Q: Which surface of the target does this minibinder cover?

A: The target is a branched-chain amino acid aminotransferase. Two binder helices, the fourth and fifth, lie against its C-terminal helix and the neighbouring strands and loops, where hydrophobic side chains are bordered by lysines. Every structure and outcome here is computed, and none is measured.

Q: The target sequence is: MDEVKFVIKNGELIEKDKACISVYNKALFFDFAVYSNIKVVQGKMFLPELEIEKLFESAKTIGVEHNFTKEKIIEWMKKLIKENNIKDALVRVLLIGPEKEMEPTLFLFPVGLTFYPNKFYNEGIKLITFEGERLFPTSKTKDLLLGYIAYRKAANQGAIDALLIDRDKNVREGTRSSFFVIKGNTLIAPPKEKVLEGVTRKIILEIAQKIMKVKEEDIPIKKIKQYDGHFITGTTLNVMPVKQINDIILRDEIGEKVKELQKLFVVDKIKKIMSIK

The starting binder is: MDPVEEILELLEEGKIKTKEELIEKVDEKLPDDPKVADFQRFSIENFIKGDEESAQWYENYLAALRELKFSGNFDAEILIQALREHKEEESQ

Predicted structure:
Amino acid sequence: MDEVKFVIKNGELIEKDKACISVYNKALFFDFAVYSNIKVVQGKMFLPELEIEKLFESAKTIGVEHNFTKEKIIEWMKKLIKENNIKDALVRVLLIGPEKEMEPTLFLFPVGLTFYPNKFYNEGIKLITFEGERLFPTSKTKDLLLGYIAYRKAANQGAIDALLIDRDKNVREGTRSSFFVIKGNTLIAPPKEKVLEGVTRKIILEIAQKIMKVKEEDIPIKKIKQYDGHFITGTTLNVMPVKQINDIILRDEIGEKVKELQKLFVVDKIKKIMSIK
Amino acid sequence: MDPVEEILELLEEGKIKTKEELIEKVDEKLPDDPKVADFQRFSIENFIKGDEESAQWYENYLAALRELKFSGNFDAEILIQALREHKEEESQ
Repeated sequence: MDEVKFVIKNGELIEKDKACISVYNKALFFDFAVYSNIKVVQGKMFLPELEIEKLFESAKTIGVEHNFTKEKIIEWMKKLIKENNIKDALVRVLLIGPEKEMEPTLFLFPVGLTFYPNKFYNEGIKLITFEGERLFPTSKTKDLLLGYIAYRKAANQGAIDALLIDRDKNVREGTRSSFFVIKGNTLIAPPKEKVLEGVTRKIILEIAQKIMKVKEEDIPIKKIKQYDGHFITGTTLNVMPVKQINDIILRDEIGEKVKELQKLFVVDKIKKIMSIK
Repeated sequence: MDPVEEILELLEEGKIKTKEELIEKVDEKLPDDPKVADFQRFSIENFIKGDEESAQWYENYLAALRELKFSGNFDAEILIQALREHKEEESQ
């Protein structure tokens, strides 16, 4: 990604160095904010409407009031992409709640986009576990300390992410990914009320329903070896197979059901890209 | 190198500047699989028409190739399946 020159603040294109917020902003101090990431590839936004809808759902869940519309945010995204000549990036949409009774603050700014080696998709990756629960699991809030600490621990152990384990010892999600298992011909996802229902999670569940049973139920960590397939998803991850959790090797080769979902997910993504107007 | 990847690199490098050059490179680099070759040729022919819809289709096609390249397993069969399904859905 080339050097970033501009960001959007409340619809106004401003220089990057002027994208500031006061340390006295109470919404900033208390993390009264939600965010979303919109993927841009070859200058094209991928599913911006759905990502913005998820942003607005997150805002509603924690009571962040605003008057922004999908249409305006998309318009501002196009301006941002054009003025920075963005080819490939995540664009972060950060909505900071109002201070006092005044307007909220909306930032749009590019961040880096990660690509993973083909080896990871062919062989699977390592995860670790980390005990913790997000305070508002269905909202993508700026309350990020748990995820930050858990992810750092994962990275220090050569893992791609950390699975958050709730107080009942069930797996919920990664710090920046959704987690799924397969048993027989059934895809099992953690219950949607216990996790972030991101756009990618919804898409993979819809795809999976066409070729297997889909079930929402708790995934006990102590039974993690009893499943026939394990994978994570995310905006940049697509379908990433998991071969190891902590010191437990789950399999030597990626199972056929996970491979099938990998292919179908990429087919679906290409079809959606081809439909961009 | 996969012929699709080579054409994408030439386009990104600005070494293909006209529709005629693109057609020539596609014809030189088409894989032995006639289904893939036919579909890639069809894609280029839409670009040749030169209307706004053909240009938009081509831009979307380049984005799709880039996404496929970075999606872990670059497979011509995945591209063929996606493009055929897209075409069928458009006709409905």

Taking that as the parent sequence, would you keep the Q81N/E89P variant or drop it?

A: On binder helix 5, Gln81 rests against target Val267, and Glu89 forms a salt bridge with target Lys271. Drop it; predicted binding suffers badly. No reliable pose emerges. Proline removes the charge and may disturb the helix, while asparagine shortens the reach, but their effects cannot be separated.

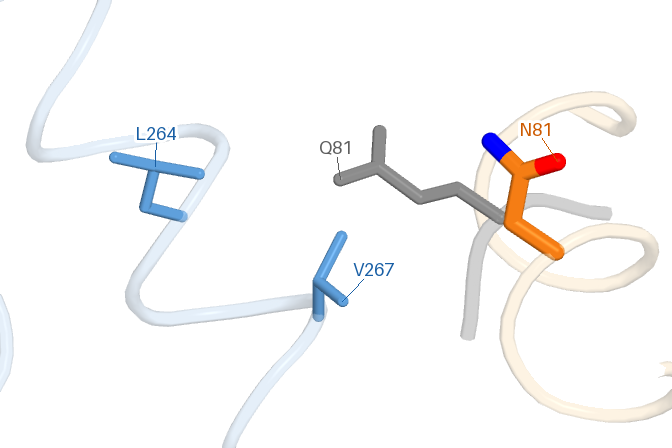
Q81N near target Leu264 and Val267, with the old side chain gray, the new one orange and target residues blue. Dashes in these pictures mark polar contacts in a single prediction; a bond that most other predictions lack is treated as absent in the text.

Q: Rank Y61H against the parent sequence: which binds more strongly?

A: Tyr61, on binder helix 4, lies against target Met274. The parent is predicted to bind far more strongly, and the variant has no dependable placement. Methionine packs well against aromatic rings, and the smaller, more polar histidine may be a poorer partner.

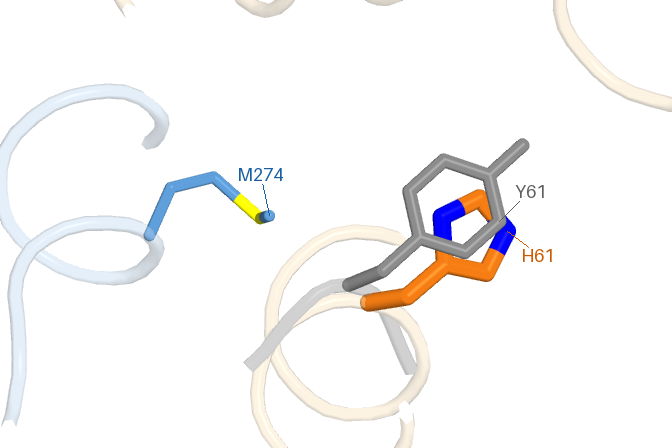
Y61H beside target Met274.

Q: Is L68D likely to strengthen binding?

A: Leu68, on binder helix 4, meets target Ile270. No, the mutation is predicted to weaken binding greatly. The complex becomes uncertain, plausibly because burying a carboxylate against isoleucine strips away its water and offers nothing in return.

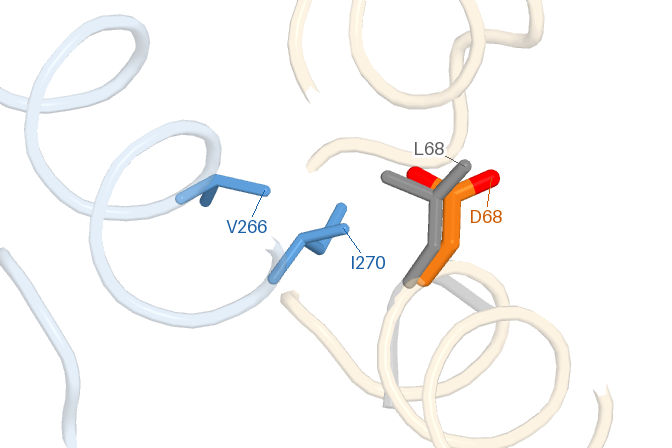
L68D with target Val266 and Ile270.

Q: How does S71D/H86T stack up against the parent?

A: Ser71, on binder helix 4, hydrogen-bonds to target Asn238 and touches Val266. His86, on helix 5, contacts target Met274 and hydrogen-bonds to Ser275. The variant falls far behind in predicted binding, with no trustworthy pose. Aspartate may be unwelcome beside valine, and threonine may lack histidine's reach; either or both could be responsible.

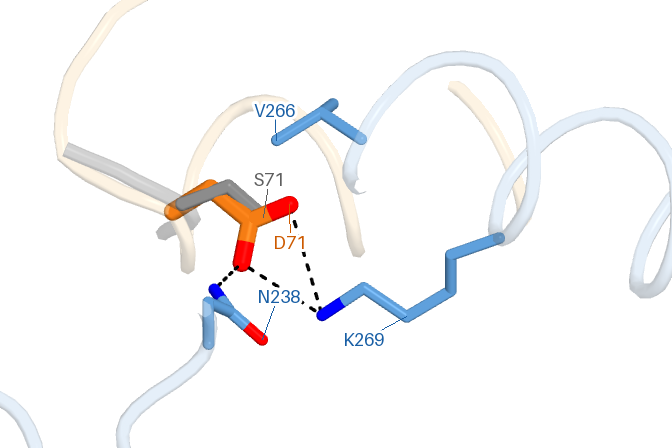
S71D among target Asn238, Val266 and Lys269.

Q: Does Q81L make this a weaker binder?

A: Binder Gln81 sits against target Val267. Yes, the prediction is a weaker binder. Leucine still meets Val267, and binder Phe70 gains contacts with target Val41 and Asp88, but binder Ser71 loses its hydrogen bond to target Asn238. This suggests that the interface shifts, and that a greasier side chain at position 81 does not compensate.

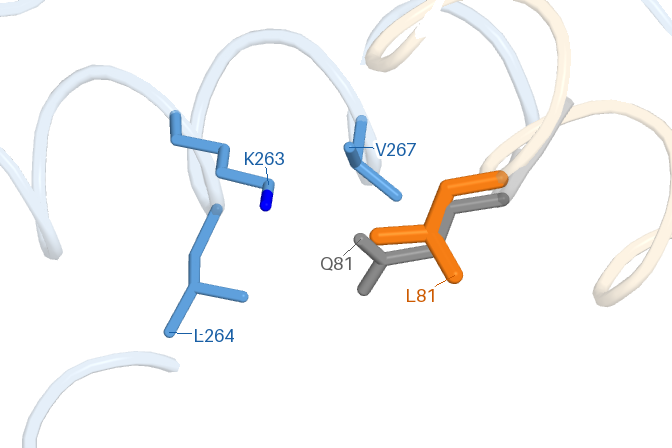
Q81L near target Lys263, Leu264 and Val267.

Q: Is E67R likely to be harmful to binding?

A: Glu67, on binder helix 4, forms salt bridges with target Lys39 and Lys269 and also touches Ile273. Yes, it is expected to be very harmful. No convincing pose remains, probably because arginine puts a positive charge between lysines that previously shared a negative partner.

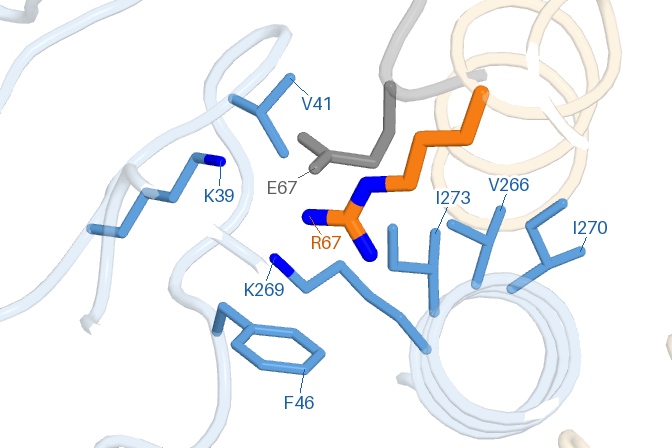
E67R, with the variant laid onto the earlier design's pose, among target residues including Lys39, Lys269 and Ile273.

Q: Would you keep Q56E/F70L or drop it?

A: Both are on binder helix 4. Gln56 only grazes target Lys44, Ile276 and Lys277, while Phe70 leans on target Phe115. Keep it; predicted binding improves, and this becomes the parent sequence. Glu56 now lies against Lys277 and Leu70 retains the Phe115 contact, though binder Ala63 loses touch with target Gln42. Charge attraction to the lysine may help, as may leucine's fit, but neither mutation can be credited alone.

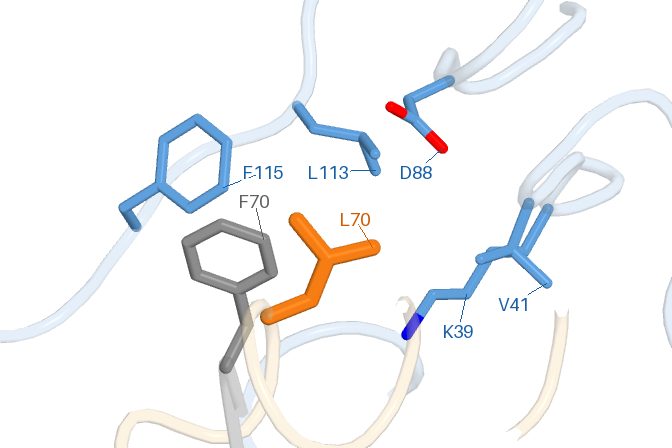
F70L with target Lys39, Val41, Asp88, Leu113 and Phe115.

Q: Rank Y61H against this new parent: which is stronger?

A: Binder Tyr61 still contacts target Met274. The parent is again far stronger in the prediction. The variant cannot be placed with confidence, so the mutations at 56 and 70 apparently do not make the tyrosine dispensable.

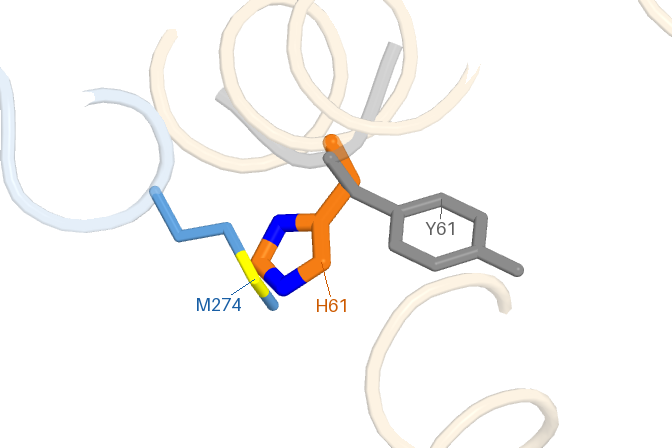
Y61H next to target Met274.

Q: Is F74P likely to strengthen binding?

A: Phe74 lies in the loop between binder helices 4 and 5 and makes no lasting target contact. No, the modelled binding weakens. Proline just brushes target Asn118, and binder Ala64 loses its packing against target Ile270. Restricting the loop's backbone may alter how the helices sit.

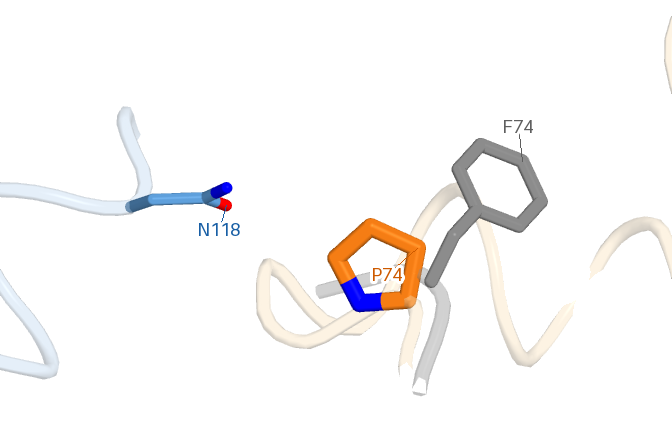
F74P near target Asn118.

Q: How does Y61H/H86L stack up against the parent?

A: Binder Tyr61 and His86 both touch target Met274, and His86 also meets Ser275. The variant is far behind on predicted binding. This time there is a pose: His61 contacts Met274, and Leu86 contacts target Lys271 and Met274. Binder Glu59 and Ala64 gain packing against target Lys44 and Met274 respectively, while binder Ala82 loses target Val267. Given its effect alone, Y61H could account for the decline, so the effect of Leu86 is unclear. Touching the same residue need not mean interacting equally well.

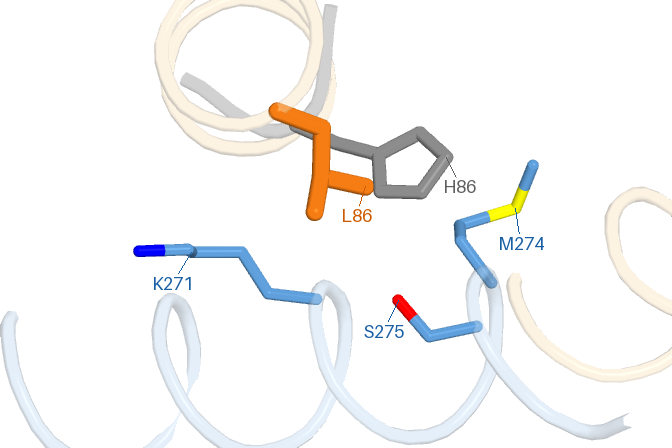
H86L with target Lys271, Met274 and Ser275.

Q: Does E12Q/R66L make the binder weaker?

A: Glu12, on binder helix 1, scarcely reaches target Gln42. Arg66, on helix 4, lies against target Val41 and forms a salt bridge with Asp88. Yes, it is computed to be weaker. Gln12 has no consistent contact, while Leu66 and binder Ala63 now touch Gln42. Losing the salt bridge is a plausible cause, although the mutations are not examined separately.

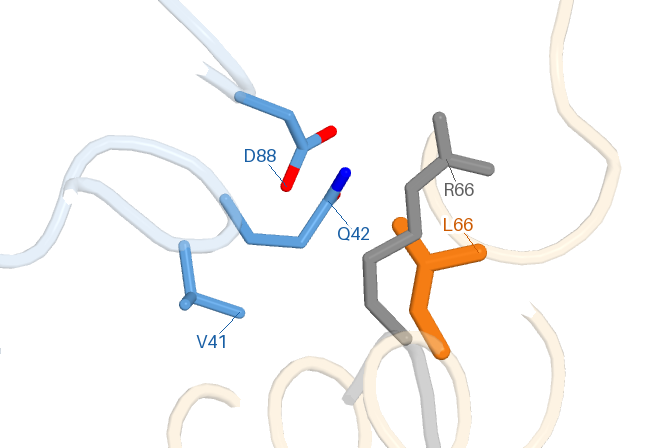
R66L with target Val41, Gln42 and Asp88.

Q: Is L62M likely to harm binding?

A: Leu62, on binder helix 4, only skims target Gln42. No, it is predicted to be neutral, and the parent stays as it is. Methionine makes the same glancing contact, so this position may simply tolerate a hydrophobic side chain of similar size.

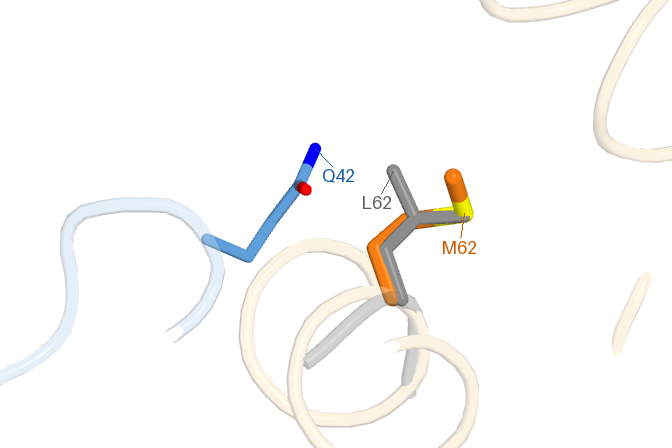
L62M near target Gln42.

Q: Would you keep S43Q or drop it?

A: Ser43, on binder helix 3, has no stable contact with the target. Drop it; predicted binding suffers. Glutamine makes no stable contact either, so the interface contacts do not explain the result.

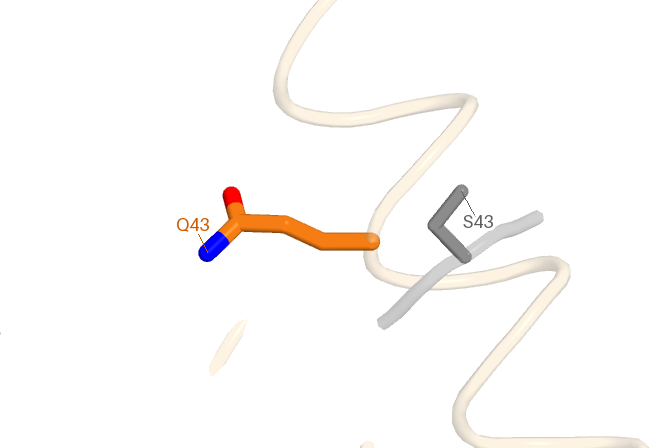
S43Q, with no target residue close enough to be drawn.

Q: Rank P31K against the parent: which binds more strongly?

A: Pro31 is in a binder loop, without persistent target contact. The variant is predicted to be far stronger and becomes the parent sequence. Lys31 has no persistent contact either, though binder Ala63 regains its packing against target Gln42. That hardly explains so large a gain. Replacing proline might let the binder's fold settle differently, but this is conjecture.

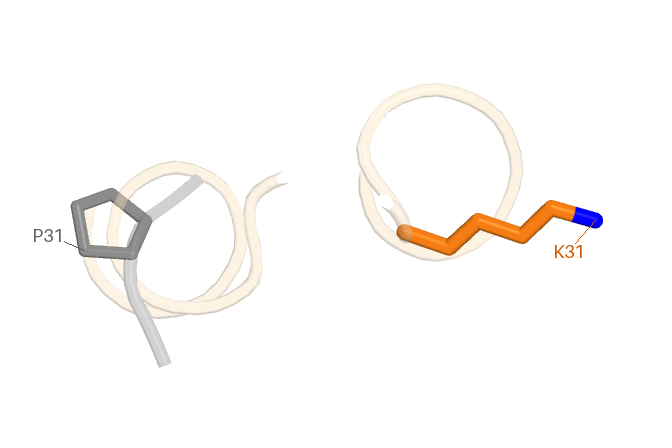
P31K, with the old binder laid onto the new pose and no target residue close enough to be drawn.

Q: Which design is best overall?

A: The one carrying P31K/Q56E/F70L, which has a confidently modelled interface and far better predicted binding than the start.

Its sequence is: MDPVEEILELLEEGKIKTKEELIEKVDEKLKDDPKVADFQRFSIENFIKGDEESAEWYENYLAALRELKLSGNFDAEILIQALREHKEEESQ

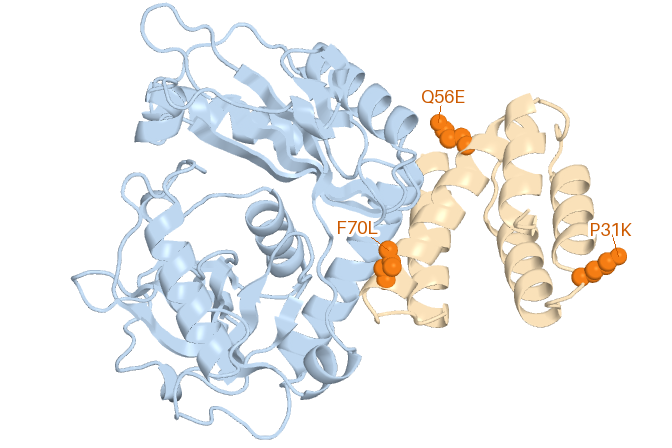
The whole final complex, with the target pale blue, the binder pale orange and the side chains that differ from the start as orange spheres.

Q: What does this target want from a binder?

A: The predictions favor hydrophobic cover for its C-terminal helix. Binder Trp57, Tyr61, Leu83 and His86 surround target Met274, while binder Ala64, Leu68 and Ala82 cover target Ile270. Nearby, binder Asn60 hydrogen-bonds to the target backbone at Ile273, Met274 and Ile276, and binder Leu70 meets target Phe115. Several of these positions are never varied, so their roles rest on the modelled structure alone.

Around that patch, the predictions favor complementary charges, most clearly an acid at binder position 67 between target Lys39 and Lys269. Binder Arg66 pairs with target Asp88, and binder Glu5, Glu56 and Glu59 pair with target Lys87, Lys277 and Lys44 respectively. Binder Glu85 and Glu89 share target Lys271. At binder position 81, glutamine is preferred to leucine, and in the final complex it hydrogen-bonds to target Lys263.

In the binder, the predictions argue against histidine at 61, a positive charge at 67 and an acid at 68. Positions with little target contact matter too: they favor serine over glutamine at 43, and lysine at 31 and phenylalanine at 74 over proline in either loop.